# Fitting a minibinder to a TauD/TfdA-like domain

A surface that places hydrophobic side chains beside charged ones poses two problems at once. A binder must cover the nonpolar patch closely, and it must offer partners to the polar groups that it shields from water. The site considered here, on a TauD/TfdA-like domain-containing protein from a Gammaproteobacteria bacterium, combined a leucine-rich patch with an arginine-rich border.

Target sequence: MPKSYALRKFDDATPAEIEAALEHGDLVFFERCPIELPSDADMAFLRNDLPQQSRVKNISYHPETDSVPRFDAPEHVRRRVTAILKAHHAAVTKYLQKNIPNLVPGWTVGTTSFRAVEEEGRDLKARSSSEIVHIDAGAYGATNGNRIMRFFVNLSPSRDRVWGTKGSFSKLFEKHAALAIVARGNSRRITLRKGFADRCFTGLISGLSKLYPLARVLDSSPYDRAMRRIHNYMKESLYFRADSSDYREMRFPPLCAWSVFSDGFSHSVVSGQYAFATTILIPLENCRTPEQAPYHILAAAK

Starting minibinder, 74 residues: MTEEERRRIIMLLLVRAASQFPAADPRDAERFREFSDGHVRKAIRAGDFDRAFRLLVAFVMNPDDDDELEQYAR

Modelled complex:
Amino acid sequence: MPKSYALRKFDDATPAEIEAALEHGDLVFFERCPIELPSDADMAFLRNDLPQQSRVKNISYHPETDSVPRFDAPEHVRRRVTAILKAHHAAVTKYLQKNIPNLVPGWTVGTTSFRAVEEEGRDLKARSSSEIVHIDAGAYGATNGNRIMRFFVNLSPSRDRVWGTKGSFSKLFEKHAALAIVARGNSRRITLRKGFADRCFTGLISGLSKLYPLARVLDSSPYDRAMRRIHNYMKESLYFRADSSDYREMRFPPLCAWSVFSDGFSHSVVSGQYAFATTILIPLENCRTPEQAPYHILAAAK
Amino acid sequence: MTEEERRRIIMLLLVRAASQFPAADPRDAERFREFSDGHVRKAIRAGDFDRAFRLLVAFVMNPDDDDELEQYAR
């Protein structure tokens, strides 16, 4: 039986306490979700009606276009889910502006998603599986060292959402010499800064962004590529996957919320159905605990 | 912007994306090639360059999410 991860409650925490916990690579848990959830009718719609109207497993609201990408469902269903996700996105944004004010300047509040699938027992390829312990990496999307933060809500009326963890990126990087080797790729050292070719492409993308607003996700850096190699190693290496010595399970009760820097906290989804997730990019310069930021950890290891 | 210019831009972005995946992981490069050949190039041939661009971005942002990629690629 896996050991339990003891969740620390932040329901009564000050903004300073929340920020400190996030920056130290801790998981911030709210036993009672601190923001207004959808109405009972809207939650019933998400759980029961929406899955009957569509086979889509993950539906994302994109604030940059104020829309949900089209999926096969009646228009009134699509409009209703869009309104629900937009409202949740706004509620998360407002909450974080108040409760992590020092991290907010220059941030990007990205997508808000609803996921209805049962996570236990999905037969996915290792790279596609959220059931395998990993850290989040902006694959070929550009973070350029900025932190990936996520805000989650368990929308199940009766079941815990269960995560596994092997601890922080910092601890894993210290424990597993292979991560530094993988981060190097074909180089003798870990490369994080854009080279001449990357900078030339950044110039091209800057011009294209006026016509194609999402073109900048194509402007990856050596940091982003190194983190992708680490992510793939965690999901595919039999040696990493077999090491359960620090593995612990976290149980998130119905209608609770939690937040974490998911680029710096290893996690897997063991089981659960019905969740919200909001993705936020936090500028690296806003973070005051450099020893927990993957960019600085990799830079120190060179 | 003309249709010819849009075509050249999307092809340049494809070449850049194709060159970056092997630096990260060769298996990502193979998955990208399959997705590009199956979907992005079809959109380009149909003259739907906005769709071609959206498909390319979707892959780059979510290379491991087969469910989401299938949704975009339909």
């Amino acid at each position: 039986m896996p050991k339990s991860y003891a969740l620390r409650k932040f329901d009564d925490a000050t903004p300073a306490e929340i920020e400190a916990a996030l920056e130290h690579g801790d998981l911030v848990f709210f036993e009672r979700c601190p923001i207004e959830l959808p109405s009972d009718a809207d939650m019933a719609f998400l759980r029961n009606d929406l899955p009957q109207q569509s086979r889509v497993k993950n539906i994302s609201y994109h604030p940059e276009t104020d829309s949900v990408p089209r999926f096969d469902a009646p228009e009134h269903v699509r409009r209703r889910v869009t309104a629900i996700l937009k409202a949740h996105h706004a509620a998360v944004t407002k909450y974080l502006q108040k409760n992590i004010p020092n991290l907010v300047p220059g941030w990007t509040v990205g997508t808000t998603s609803f996921r209805a699938v049962e996570e236990e027992g999905r037969d996915l390829k290792a790279r596609s599986s959220s059931e395998i312990v990993h850290i989040d990496a902006g694959a070929y999307g550009a973070t350029n060292g900025n932190r990936i933060m996520r805000f989650f809500v368990n929308l199940s009326p009766s079941r815990d959402r269960v995560w596994g963890t092997k601890g922080s990126f910092s601890k894993l990087f210290e424990k597993h010499a292979a991560l530094a080797i993988v981060a190097r790729g074909n180089s003798r050292r870990i490369t994080l800064r854009k080279g001449f070719a990357d900078r030339c492409f950044t110039g091209l993308i800057s011009g294209l962004s006026k016509l194609y607003p999402l073109a900048r996700v194509l402007d990856s850096s050596p940091y982003d590529r190194a983190m992708r190699r680490i992510h793939n190693y965690m999901k595919e290496s039999l040696y990493f996957r077999a090491d359960s010595s620090d593995y612990r399970e976290m149980r998130f009760p119905p209608l609770c919320a939690w937040s974490v820097f998911s680029d710096g906290f290893s996690h897997s989804v063991v089981s659960g159905q019905y969740a919200f997730a909001t993705t936020i990019l936090i500028p690296l310069e806003n973070c005051r605990t450099p020893e927990q930021a993957p960019y600085h950890i990799l830079a120190a290891a060179k | 912007m003309t249709e010819e210019e849009r075509r050249r831009i999307i092809m340049l972005l494809l070449v850049r994306a194709a060159s970056q995946f092997p630096a990260a992981d060769p298996r990502d490069a193979e998955r990208f090639r399959e997705f590009s050949d199956g979907h992005v190039r079809k959109a380009i041939r149909a003259g739907d360059f906005d769709r071609a661009f959206r498909l390319l971005v979707a892959f780059v942002m979510n290379p491991d999410d087969d469910d989401e990629l299938e949704q975009y690629a339909r």

In the starting model, binder helices 1 and 3 covered the hydrophobic patch, which included target F201, L204, L208, L214, V217 and L218. Binder D25, D28 and D64 formed salt bridges with target R127, R228 or both, while helix 4 lay against target V56, K57 and P69.

A script chose the mutations, and each candidate was compared with the baseline, the best design up to that point. All structures and binding effects were computed and would need experimental confirmation.

## R16H/Q20L

The R16H/Q20L candidate was predicted to bind about as strongly as the starting design. In helix 1, H16 kept contact with target F201 but lost the salt bridge to D198, along with the arginine's unfavorable proximity to target R225. L20 rested against target S220 and R225, which the glutamine had only grazed. These gains and losses may have cancelled, and neither mutation was kept.

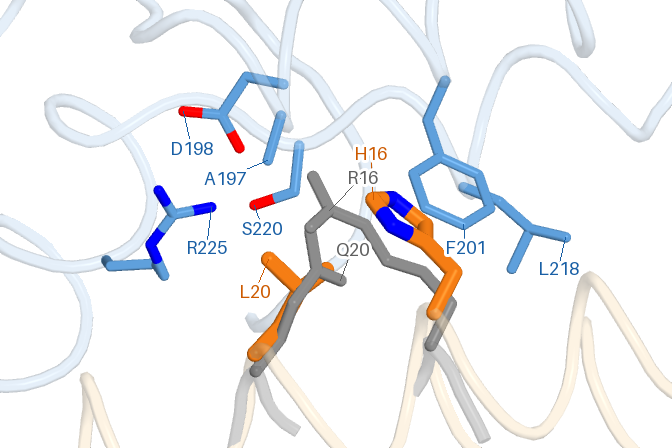
R16H/Q20L near target D198, F201, S220 and R225, with old side chains in gray, new ones in orange and target residues in blue. In every panel, a dashed line is a polar contact in that particular model; the text goes by what most predictions agree on, which may be fewer bonds.

## A23Q

The A23Q candidate showed better predicted binding. The alanine, in helix 1, had made a backbone hydrogen bond to target R229. Glutamine preserved that bond while lying against target R225 and hydrogen-bonding to it. An amide oxygen is a natural acceptor for arginine, which plausibly explained the gain. Nearby, binder Q20 acquired a hydrogen bond to the backbone of target L218, although binder D28 lost its bond to target N232. A23Q entered the baseline.

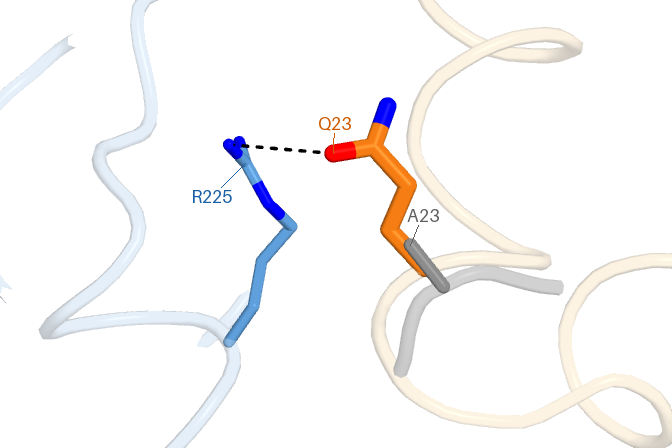
A23Q beside target R225.

## E68A/Y72E

Applied to the baseline, E68A/Y72E was computed to be binding-neutral. In helix 4, A68 gave up the glutamate's hydrogen bond to target N58. E72 exchanged the tyrosine's contacts with target H62 and P69 for a salt bridge to R70. The new charge pair may only have offset the losses, which also included the salt bridge from binder D67 to target R122. The baseline was unchanged.

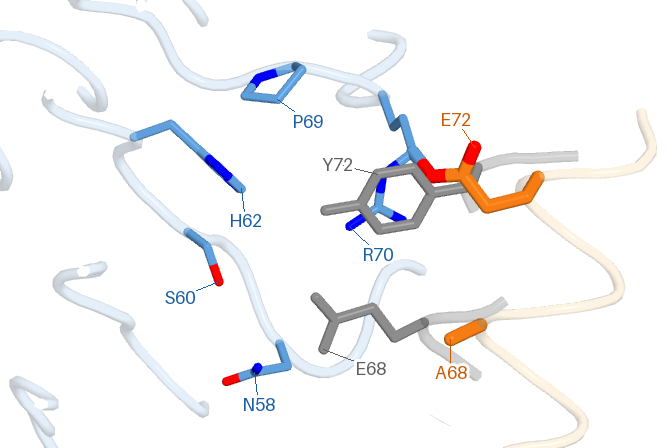
E68A/Y72E with target N58, H62, P69 and R70.

## Q23N/A24L

The Q23N/A24L candidate was predicted to bind far less strongly than the baseline. Asparagine, one methylene shorter than glutamine, lost the hydrogen bonds to target R225 and R229. Its helix 1 neighbor A24 had fitted against target R225 and R228, whereas the larger leucine only brushed R225.

The binder shifted, and its I9, L12 and L13 lost their respective contacts with target L208, L204 and L218. Shorter reach at position 23, crowding at position 24 or both could have been responsible. The pair was discarded.

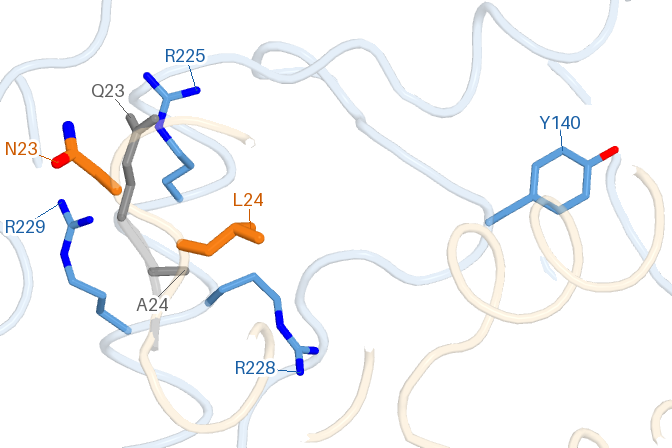
Q23N/A24L with target Y140, R225, R228 and R229.

## A17Q

The A17Q candidate showed poorer predicted binding. The helix 1 alanine had made only glancing contact with target L218, while glutamine reached target F201. The binder moved, however, and I9, L12 and L13 again lost their leucine partners on the target. A larger, polar side chain probably could not fit here without displacing the helix, so A17 was retained.

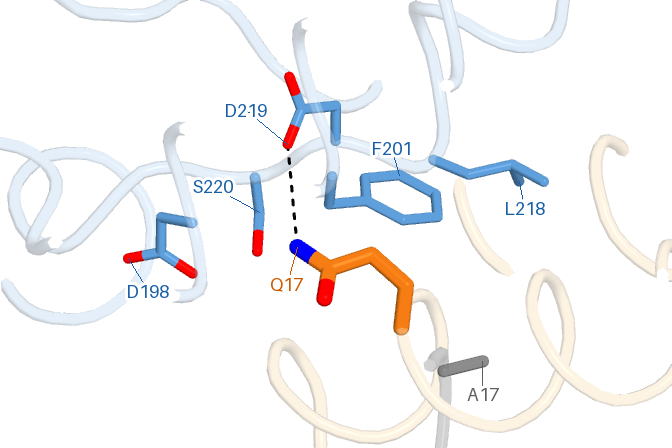
A17Q among target D198, F201, L218 and S220.

## E68I

In the model, E68I was binding-neutral. The helix 4 glutamate had hydrogen-bonded to target N58, and isoleucine simply rested against that residue. Elsewhere, binder M1 gained contact with target L211. The hydrogen bond appeared dispensable, as such bonds often are when water can replace them. The mutation was not adopted from this candidate.

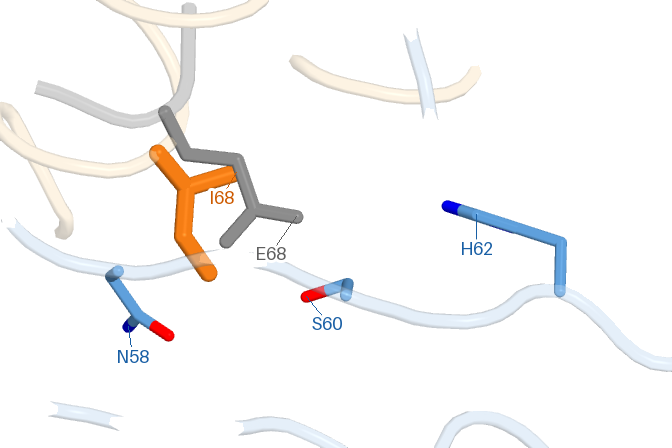
E68I near target N58, S60 and H62.

## Q20V/F21L/E68A

The Q20V/F21L/E68A candidate was expected to bind about as strongly as the baseline. In helix 1, V20 traded hydrogen bonds with target S220 and the L218 backbone for contact with R225. Neither phenylalanine nor leucine at binder position 21 touched the target consistently, and A68 again lost the bond to target N58. These positions seemed tolerant of substitution, although opposing effects could not be excluded. The baseline stood.

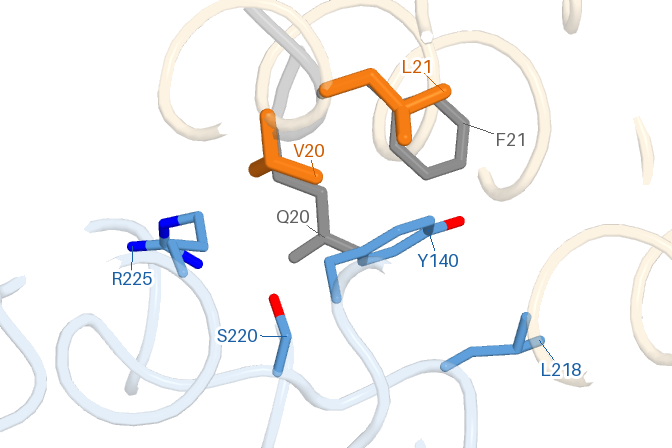
Q20V/F21L with target Y140, L218, S220 and R225.

## Q20N

The Q20N candidate showed essentially unchanged predicted binding. The shorter amide released target L218 and S220 and instead lay against R225, forming a hydrogen bond there. Binder L12 also lost contact with target L204. One polar arrangement had apparently replaced another of similar value, and the baseline was retained.

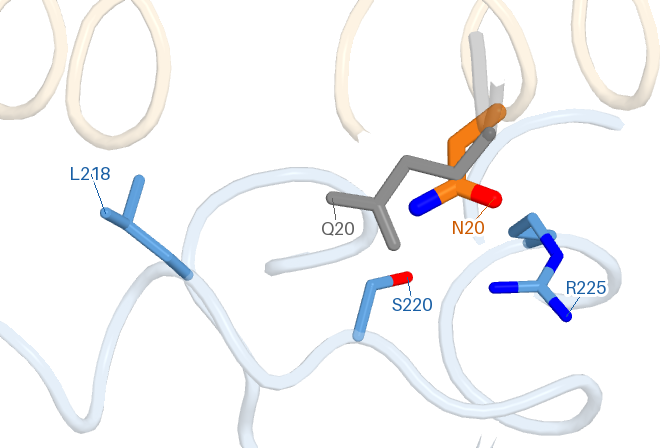
Q20N beside target L218, S220 and R225.

## Q20N/E34A/R54E

Applied to the baseline, Q20N/E34A/R54E favored binding in the model. N20 again hydrogen-bonded to target R225, while position 34, in helix 2, had no lasting target contact before or after. In helix 3, R54 had also lacked a steady partner, but E54 met target P69 and formed a salt bridge with R70. Elsewhere, binder D28 regained its bond to target N232, and binder D67 lost its salt bridge to target R122.

Because Q20N alone had been neutral, the charge reversal beside target R70 was the most plausible source of the gain, though it was not tested separately. All three mutations were carried forward.

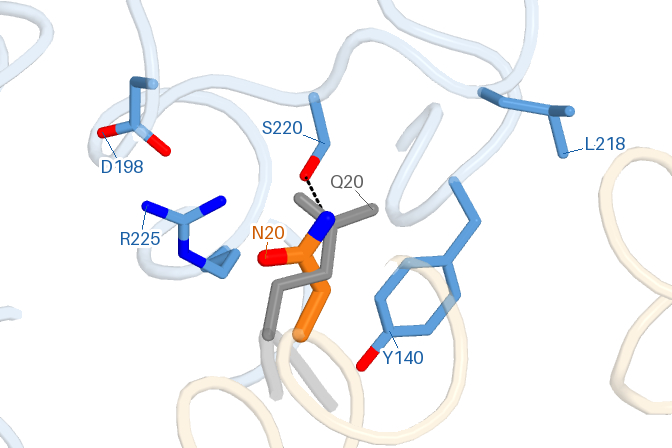
Q20N with target Y140, D198, L218, S220 and R225.

## M61R/E68I

The M61R/E68I candidate was predicted to bind more strongly than the baseline. In helix 3, M61 had touched target H62 and V217. Arginine kept the V217 contact, reached target Y140 and formed a salt bridge with E64. Its hydrocarbon stem and charged tip seemed well suited to this boundary between nonpolar and acidic surface.

I68 lost a hydrogen bond to the backbone of target N58 and scarcely met that residue, while neighboring binder D67 gained a salt bridge to target K57. The earlier neutrality of E68I pointed toward M61R as the cause, but that test had used a different baseline. Both mutations were kept.

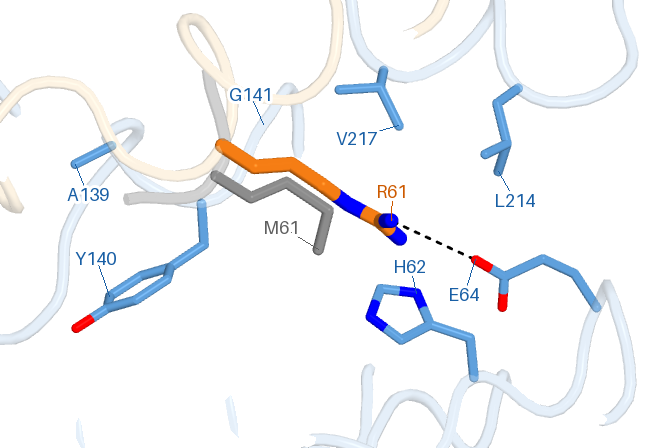
M61R among target H62, E64, Y140 and V217.

## A17Q on the updated baseline

On this baseline, A17Q showed far poorer predicted binding. The alanine had no steady target contact, and glutamine once more reached target F201. Binder L13 lost its own contact with F201, and binder I10 and L14 replaced I9 against target L208. This rearrangement suggested that alanine was valuable for its small size, even without contacts of its own. The mutation was rejected.

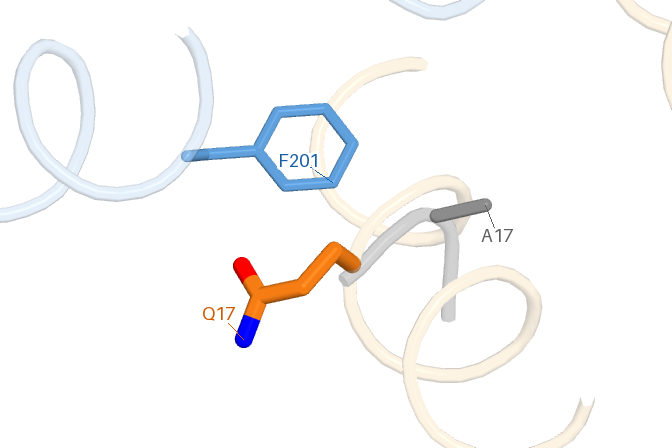
A17Q beside target F201.

## A17Q/D66E/Y72F

Applied to the baseline, A17Q/D66E/Y72F was computed to disfavor binding strongly. In helix 4, E66 hydrogen-bonded to target S128, where the aspartate had lacked a steady partner, and F72 added target P69 to the tyrosine's contact with R70. Yet Q17 again met target F201, while binder M1, I9 and L13 lost hydrophobic contacts. The resemblance to A17Q alone suggested the same disturbance, which the added contacts did not repair. None of the mutations was kept.

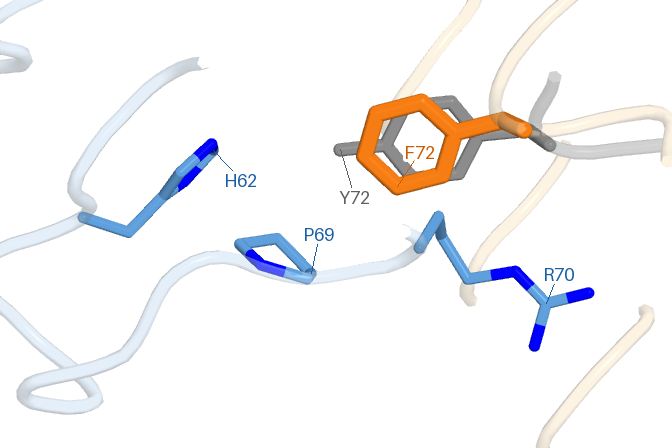
Y72F near target H62, P69 and R70.

## I9F/F53L/D64W

The I9F/F53L/D64W candidate was predicted to bind far less strongly than the baseline. In helix 1, F9 added target L204 to the isoleucine's partners, L208 and Y212. In helix 3, L53 touched target Y212, L214 and A215, as phenylalanine had. In the following loop, W64 kept contact with target R127 and S128 but lost the salt bridge to R228, and binder D28 lost its bridge to R228 as well.

Depriving that arginine of acidic partners was probably costly, although altered hydrophobic fit at positions 9 and 53 could also have contributed. The candidate was set aside.

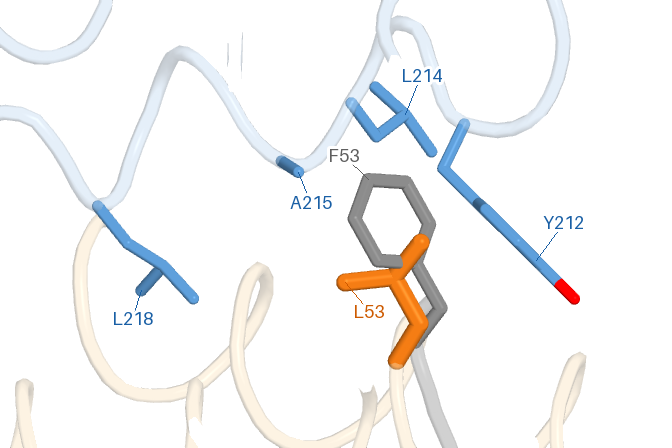
F53L with target Y212, L214, A215 and L218.

## R16K/N62F

The R16K/N62F candidate showed poorer computed binding. In helix 1, lysine preserved the salt bridge to target D198 and the contact with F201, but lacked the arginine's close fit against A197 and D198. Loop position 62 made no stable target contact in either form. Losing the broad guanidinium group or leaving a phenyl ring exposed might have explained the decline. Neither mutation was retained.

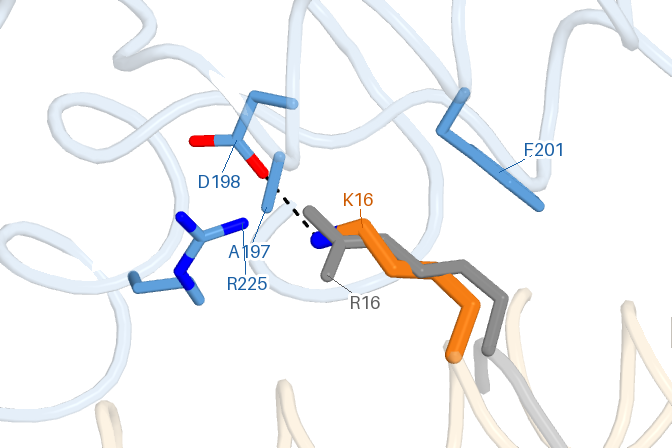
R16K with target A197, D198, F201 and R225.

## L12F/N62S

Applied to the baseline, L12F/N62S was predicted to disfavor binding. In helix 1, L12 had touched target L204, and phenylalanine also reached F201 and L208. S62, like the asparagine, had no steady partner, and binder R16 lost contact with target A197. The contacts did not clearly explain the result. Since this candidate and the previous one both replaced N62, a role for that residue in shaping the loop remained possible. The baseline was kept.

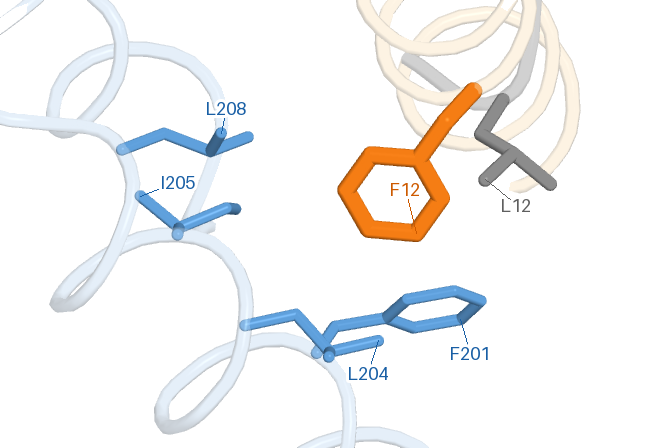
L12F among target F201, L204, I205 and L208.

## The Q20N/A23Q/E34A/R54E/M61R/E68I design

The best design carried these six mutations. It was predicted to bind far better than the starting minibinder, and its interface was modelled with confidence.

Final sequence: MTEEERRRIIMLLLVRAASNFPQADPRDAERFRAFSDGHVRKAIRAGDFDRAFELLVAFVRNPDDDDILEQYAR

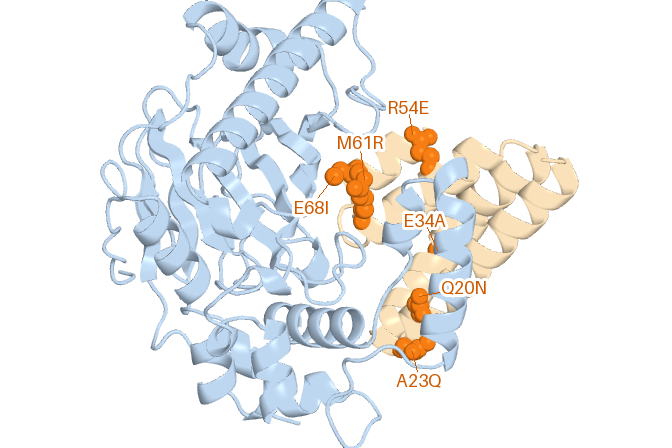
The final complex, with the target in pale blue, the binder in pale orange and side chains that differ from the start as orange spheres.

## What the predictions favored

The predictions favored a hydrophobic center, with binder I9, L12 and L13 covering target L208, L204 and F201, and binder F53, L56, V57 and V60 covering the target stretch from Y212 to L218. Around it they favored complementary charges: acidic side chains at binder positions 25, 28 and 64 for target R127 and R228, at 54 for target R70, and at 67 for target K57 and R122. Arginines at binder positions 16 and 61 paired salt bridges to target D198 and E64 with nonpolar contact, and glutamine at 23, the only mutation to improve predicted binding alone, reached target R225.

Binder positions 20 and 68 tolerated varied side chains, whereas position 17 appeared to need a small one, and glutamine there was the clearest thing to avoid. Combined mutations argued more tentatively against shortening Q23, enlarging A24, removing the charge of D64 or replacing N62. Candidates with phenylalanine at position 9 or 12 touched more of the patch yet were predicted to bind less well, so added contacts were best judged by whether the rest of the interface survived them.